The target is a single-stranded DNA-binding protein from Micrococcales, a kind of protein that coats exposed DNA during replication and repair. The site lies mostly on its beta strands.

Target sequence: MAPVRNEVVLWGRLSAPAEQRELPSGDVIVTLRVVVARPAGPRRSSGSSTSRDSSPDSKVRSPGVDTIDVVCWSASTRRVALRLVGGEQIEVEGALRRRFFAAAAGRQSRYEVEATRVRRRGGRRRTSA

Starting binder, a helical minibinder of 74 residues: SAEEALEEVFGIDLSNLSREELRRLYAEAARSLYREGGFTAEEFADQAHYNQRYNGGSAAFSEEEILEIAREAL

Here is the predicted structure of the unmutated complex.
């Protein structure tokens, strides 16, 4: 049997306090949104258009982010998620899952990370001084 | 296509279906996803149960029951 893999690890900040929801089935979930900074891309020659920059470069744009939806089904992940505070740095481990639903605009789906572990990331960053 | 089959099967509001209606829906869905996307009964049951937890109502089947419905349909 071939090995299978569906693994996601996110390091980012919690955008707002996690929310508990009760589903139509009676199941309870907790949802949260993780803001993940995009890495700087590899350095490369400007392609087709960057010479058009005539604005003075006095303003610095923040790096882009990805906002990733996370769902917690287990009691252990729900409990951890509910204790987190918005803005905290967190780690989420889980799997990418797609859910479907009916909406006013028709049938839709969303990809979410189903968490197997959620934890506060300690703020410990070590750089030799 | 398999993408269209997934949306057609799982993008349905399940909240008002009777248990008998849900059983028929799952049997037909299992056949459709097998034809369109090669879903095994086990793969279907996992996905259908997951979707049921989000979108279902008082009528519900366990994952094992959905698997049995799918196996009989395929």
């Amino acid at each position: 049997m071939a090995p299978v893999r569906n693994e996601v690890v996110l390091w980012g900040r919690l955008s707002a306090p996690a929310e508990q929801r009760e589903l139509p089935s009676g199941d309870v979930i907790v949802t949260l949104r993780v803001v993940v900074a995009r890495p700087a891309g590899p350095r490369r020659s400007s392609g087709s258009s960057t010479s058009r920059d005539s604005s003075p470069d006095s303003k610095v744009r923040s790096p882009g982010v990805d906002t990733i939806d996370v769902v917690c089904w287990s009691a252990s992940t729900r409990r951890v998620a509910l204790r987190l505070v918005g803005g905290e740095q967190i780690e989420v481990e889980g799997a990418l899952r797609r859910r479907f639903f009916a909406a006013a605009a028709g049938r839709q789906s969303r990809y979410e990370v189903e968490a197997t572990r959620v934890r506060r990331r300690g703020g410990r960053r070590r750089t030799s001084a | 296509s398999a993408e269209e089959a997934l949306e057609e099967v799982f993008g349905i509001d399940l909240s008002n279906l009777s248990r008998e209606e849900l059983r028929r829906l799952y049997a037909e869905a299992a056949r459709s996803l097998y034809r369109e996307g090669g879903f095994t009964a086990e793969e279907f049951a996992d996905q259908a149960h997951y979707n049921q937890r989000y979108n279902g109502g008082s009528a519900a089947f366990s994952e094992e029951e959905i698997l049995e419905i799918a196996r009989e349909a395929l």

On the target, L23, I29, V71, W73 and F100 offer nonpolar surface among arginines (R21, R97, R98, R99, R107) and acidic residues (D27, E112, E114). The binder meets this site with helices 1 and 3. All structures and effects on binding here are computed predictions, not measurements. Each design is made from, and compared with, the baseline, meaning the best design so far.

Design 1 makes the edit E7L in helix 1, where the glutamate rests against the target's R107. This is expected to help greatly, and it becomes the baseline. Leucine keeps that contact and also reaches the target's F100 and Q108, probably because a medium-sized nonpolar side chain fits well beside the aromatic ring.

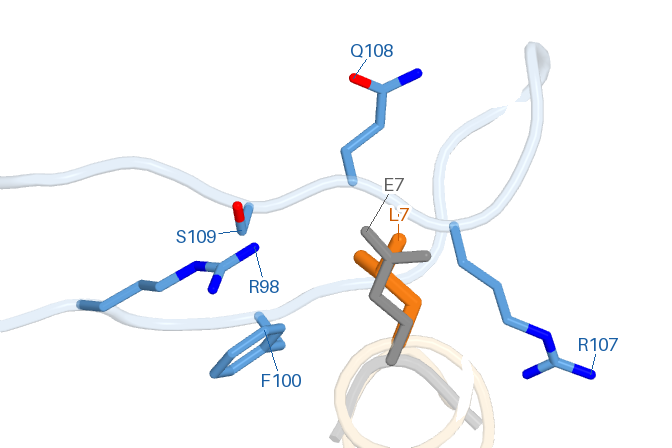
E7L near target F100, R107 and Q108, with the old side chain gray, the new one orange and target residues blue. Each close-up shows one of several predicted models, with close polar atoms joined by dashes; only those that persist from model to model count as bonds in the text.

Design 2 combines E3I, F10T and G11M. Binder E3 forms a salt bridge with target R98, F10 lies against target F100, and the backbone of loop residue G11 hydrogen-bonds to target R107. Together the edits are expected to hurt badly. The binder can no longer be placed reliably, so there are no contacts to show which edit is responsible.

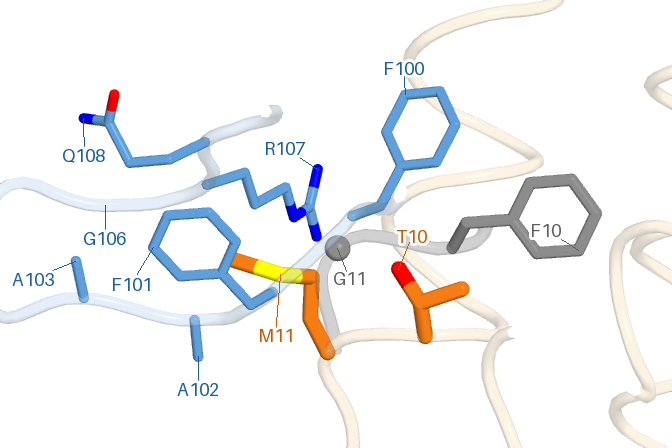
G11M and F10T beside target F100, A102 and R107.

Design 3 pairs S32R, at a helix 2 position without lasting target contact, with Y54W in helix 3. The tyrosine touches target L23, I29, W73 and R99 and hydrogen-bonds to E112. The pair is expected to help, and both edits join the baseline. Tryptophan gives up the hydrogen bond but adds target V71. Fuller coverage of this nonpolar patch is the likely benefit, though neither edit is tested alone.

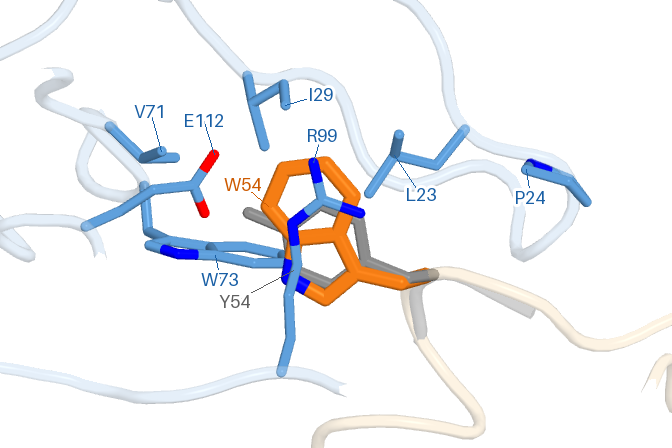
Y54W among target L23, I29, V71, W73 and R99.

Design 4 carries N51E and W54R. Binder N51 touches target F100 and hydrogen-bonds to its backbone, while W54 covers the patch just described. The prediction is that these hurt severely. E51 keeps the backbone bond and R54 pairs with target E112, but the arginine leaves L23, I29 and V71 and sits near the target's R21 and R99. Lost packing and charge repulsion may outweigh the new polar contacts.

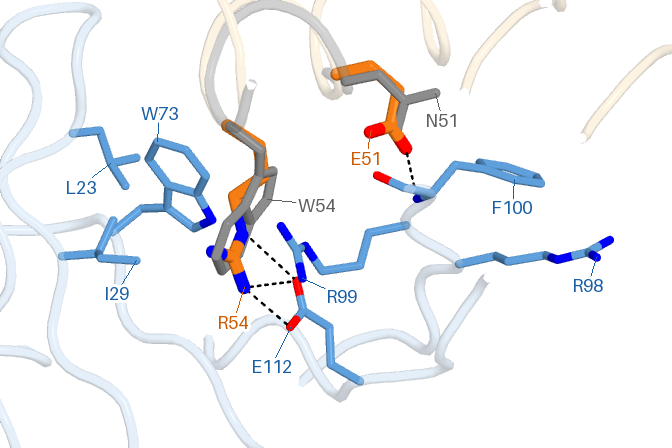
W54R and N51E with target W73, R99, F100 and E112.

Design 5 introduces L7W and E8W. The leucine contacts target F100, R107 and Q108, and the glutamate leans on R107. These edits are expected to hurt a great deal. W7 keeps the leucine's partners and adds target S109, while W8 makes no stable contact. The rings may be too bulky here, but the contacts do not explain so large a drop.

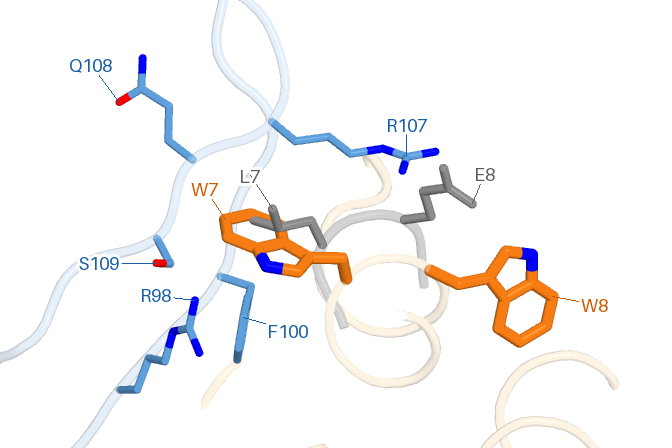
L7W and E8W near target F100, R107, Q108 and S109.

Design 6 makes the edit A41P in helix 3, at an alanine that does not engage the target. It is expected to make essentially no difference, and the baseline keeps alanine. Proline also stays clear of the target, which probably explains the tolerance.

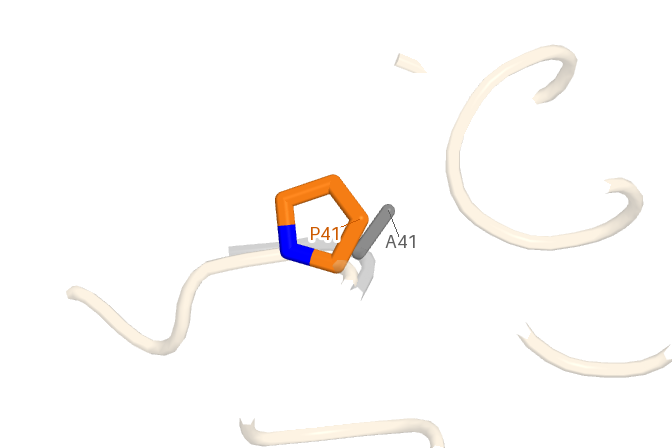
A41P, with no target residue near enough to draw.

Design 7 brings together L6E, E8D and N55R. Binder L6 touches target F100, E8 touches target R107, and N55 hydrogen-bonds to the F100 backbone. The set is expected to hurt sharply, and no trustworthy bound arrangement emerges. Placing a charge beside F100 is one plausible cause, but the edits cannot be separated.

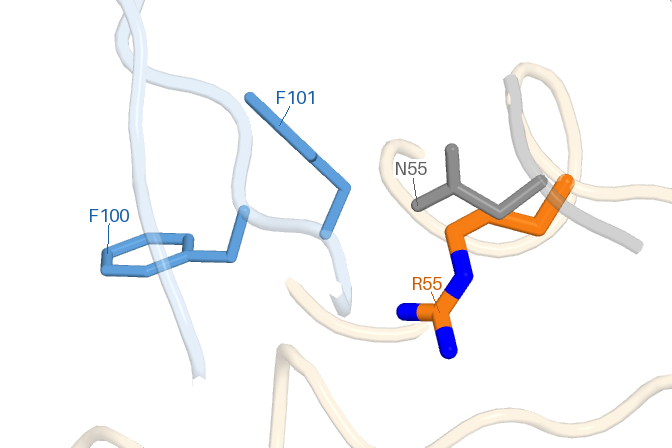
N55R next to target F100 and F101.

Design 8 tries E3D and D13Y. E3 is the binder's salt-bridge partner for target R98, and loop residue D13 only grazes target A102. This combination is expected to hurt. The bridge survives and Y13 settles against A102, but binder Q47 loses contact with target F100, hinting at a shift in how the binder sits.

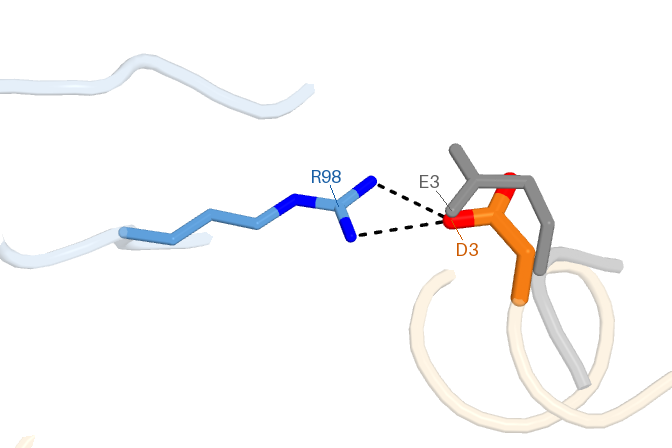
E3D beside target R98.

Design 9 uses E3R alone, reversing the charge that pairs with target R98. The reversal is expected to hurt. R3 finds no steady partner, which suggests that the lost salt bridge contributes to predicted binding.

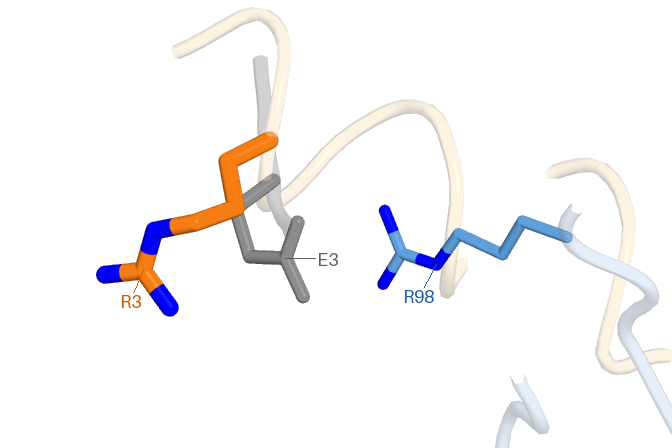
E3R and target R98.

Design 10 contains E3F, L6A and D13E, at residues that respectively pair with target R98, touch F100 and brush A102. It is expected to hurt. F3 and A6 both fall out of contact, E13 still only brushes A102, and binder L7 leaves target R107 and Q108. New salt bridges from binder E4 and E8 apparently fail to compensate.

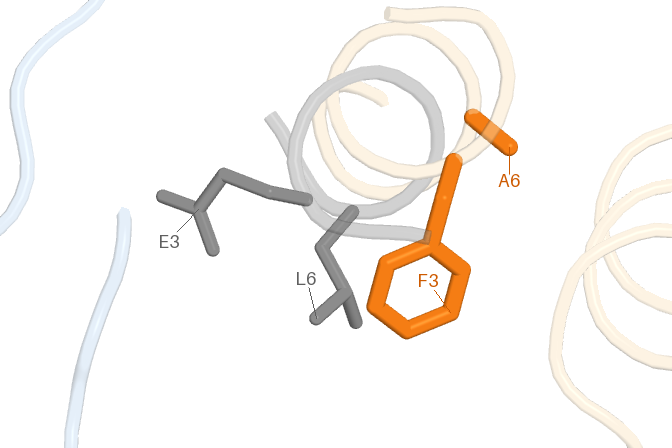
L6A and E3F, with the old binder laid onto the new pose and no target residue close enough to draw.

Design 11 isolates W54R, replacing the ring that lies against target L23, I29, V71, W73 and R99. By itself, the edit is expected to hurt. Arginine bridges to target E112 but abandons the aliphatic residues and brings positive charge near R99. Since tyrosine and tryptophan both reach L23 and I29, this position seems to favor an aromatic surface over an ion pair.

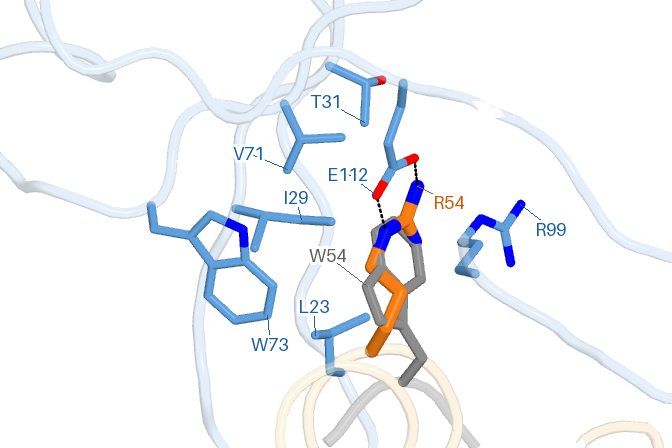
W54R among target L23, I29, V71, W73, R99 and E112.

Design 12 makes the edits L7D and E8Q, where L7 meets target F100, R107 and Q108 and E8 meets R107. They are expected to hurt heavily. D7 gains a salt bridge with target R98 and stays on R107, which Q8 merely skims. Both position 7 and binder Q47 lose target F100, and that lost packing probably matters more than the added bridge.

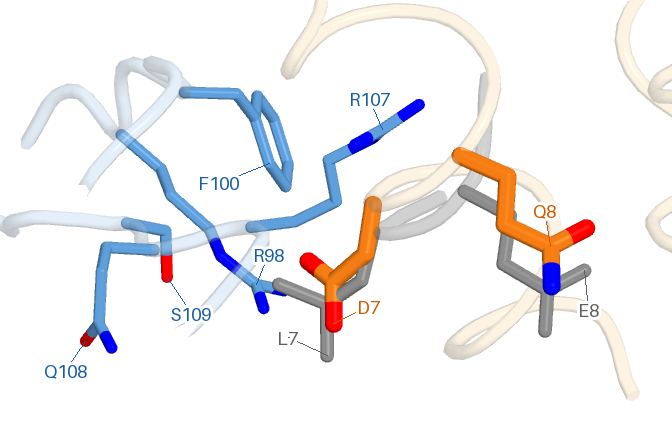
L7D and E8Q near target R98, F100 and R107.

Design 13 enlarges a ring that rests on target F100, through F10W. This single edit is expected to hurt greatly. W10 still touches F100, but binder Q47 and N51 no longer nestle against it. The larger ring likely crowds its neighbors away, so even a conservative edit can disturb a shared contact.

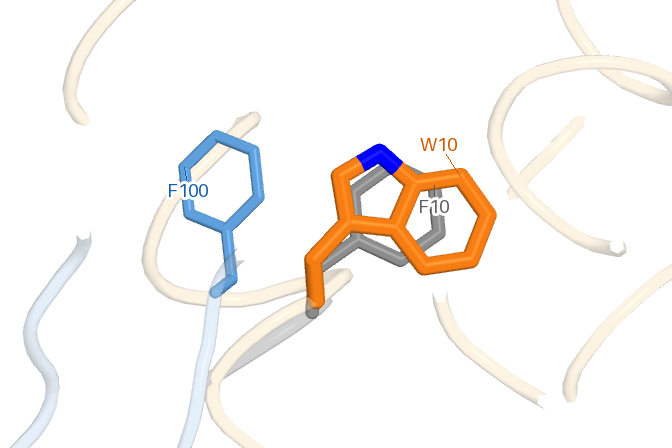
F10W against target F100.

Design 14 couples D13G with Y50N. D13 lightly touches target A102, while Y50 in helix 3 lies across target W73, R97 and R99. The expectation is that they hurt badly. G13 still grazes A102, but N50 offers only a hydrogen bond to R97. Binder D46 also loses its salt bridge to R97, and N51 its bond to the target's F100 backbone, suggesting that the tyrosine helps seat the helix.

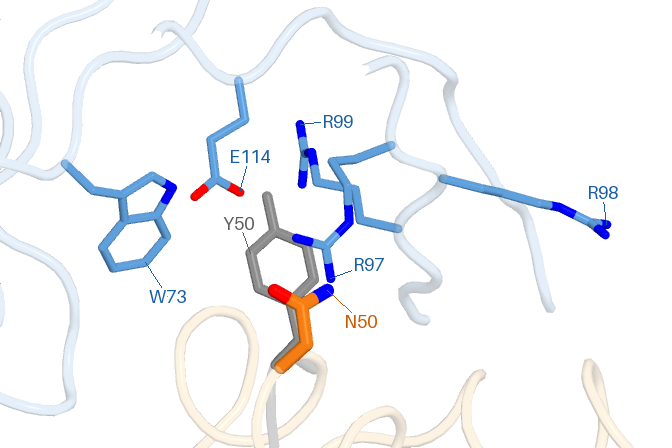
Y50N with target W73, R97 and R99.

Design 15 applies L7E, D46N and W54R. L7 sits against target F100, R107 and Q108, D46 pairs with target R97, and W54 covers the nonpolar patch. Jointly they are expected to hurt severely. E7 trades its packing for a salt bridge to target R98, N46 only hydrogen-bonds to R97, and R54 again lies near like charges. The drop exceeds that of W54R alone, so one or both other edits probably add to it.

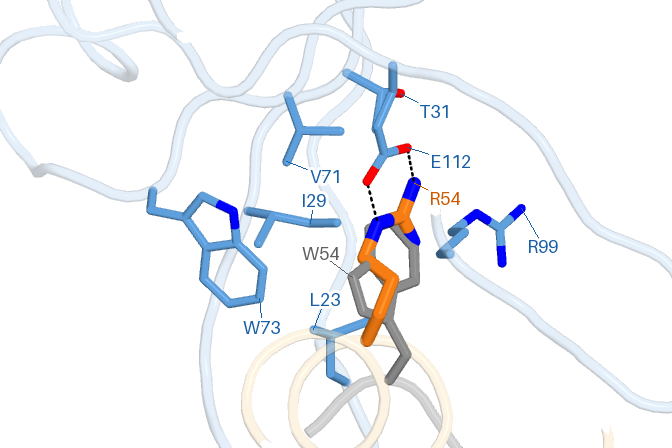
W54R beside target I29, W73, R99 and E112.

Design 16 combines E8A, G57S and E72R. E8 leans on target R107, whereas G57 in a loop and E72 in helix 4 have no lasting target contact. The combination is expected to help, and all three edits enter the baseline. A8 scarcely reaches R107, and S57 and R72 remain off the interface, so the contacts do not explain the gain.

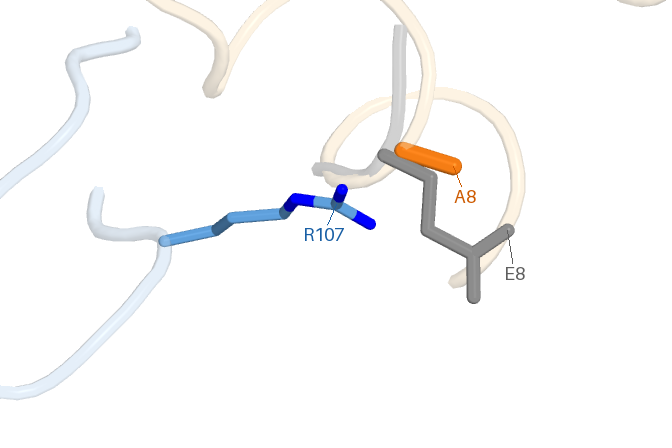
E8A near target R107.

Design 17 makes the edits A30Y, Y34R and W54R. The first two replace helix 2 residues with no steady target partner, while W54 touches target L23, I29, V71, W73, R99 and E112. These are expected to hurt a great deal, leaving the binder's placement uncertain. Losing W54 probably contributes, and the helix 2 edits might also disturb the fold.

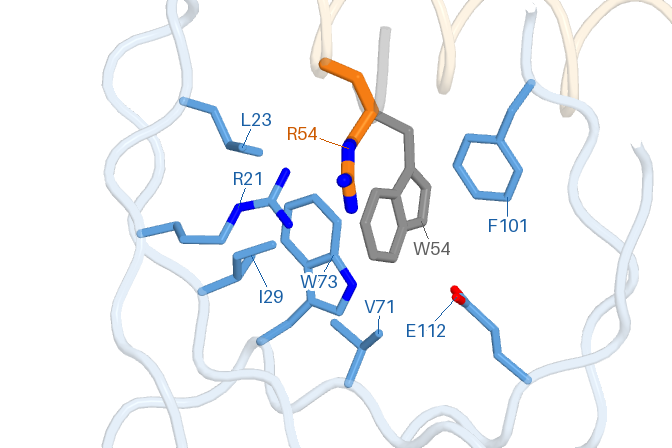
W54R with target R21, L23, I29, V71 and W73.

Design 18 pairs E3Q with Y50A, altering the salt bridge to target R98 and the ring spanning target W73, R97 and R99. This is expected to hurt sharply. Q3 retains a hydrogen bond to R98, but A50 loses contact, and binder D46 and Q47 let go of target R97, R98 and F100. As with Y50N, removing the ring appears to loosen helix 3, though neither edit is tested alone.

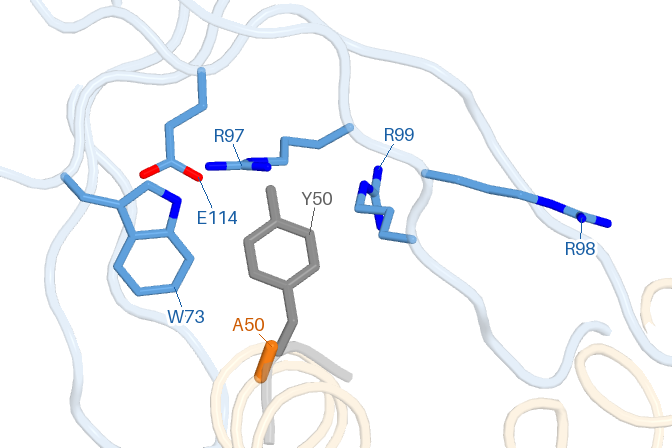
Y50A near target W73, R97 and R99.

The best design overall is design 16, which carries E7L, E8A, S32R, Y54W, G57S and E72R. Relative to the start, these edits are expected to help greatly, and the interface is predicted with confidence.

Final sequence: SAEEALLAVFGIDLSNLSREELRRLYAEAARRLYREGGFTAEEFADQAHYNQRWNGSSAAFSEEEILEIARRAL

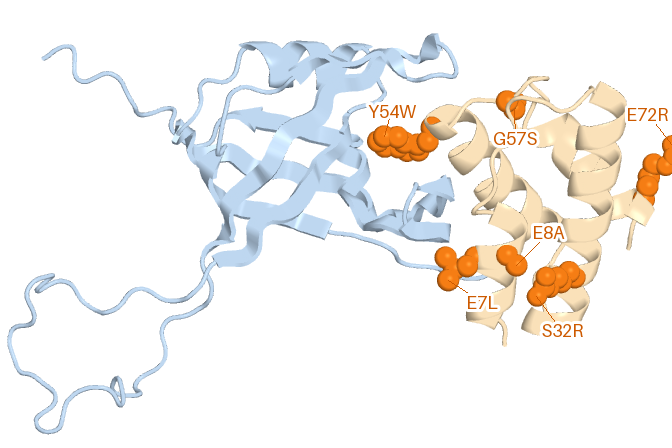
The whole final complex, with the target pale blue, the binder pale orange and side chains that differ from the start as orange spheres.

The predictions favor a binder that covers two nonpolar areas of this target. Around target F100, they favor closely fitting hydrophobic side chains on helix 1: leucine at 6 and 7, and phenylalanine at 10. Around target W73, they favor aromatics on helix 3, with tyrosine at 50 and a tryptophan at 54 that extends to target L23, I29 and V71. Polar contacts frame these areas. Binder E3, D46 and R53 pair with target R98, R97 and D27 respectively, while the binder's Q47, N51 and N55 hydrogen-bond to the target backbone at R98 and F100.

The predictions argue against acidic residues at binder position 7, arginine at 3 or 54, tryptophan at 10 and, on evidence from combined edits only, tryptophans at 7 and 8 or small residues at 50. Although the site is rich in charges, designs that trade nonpolar packing for a new salt bridge are consistently expected to bind less well.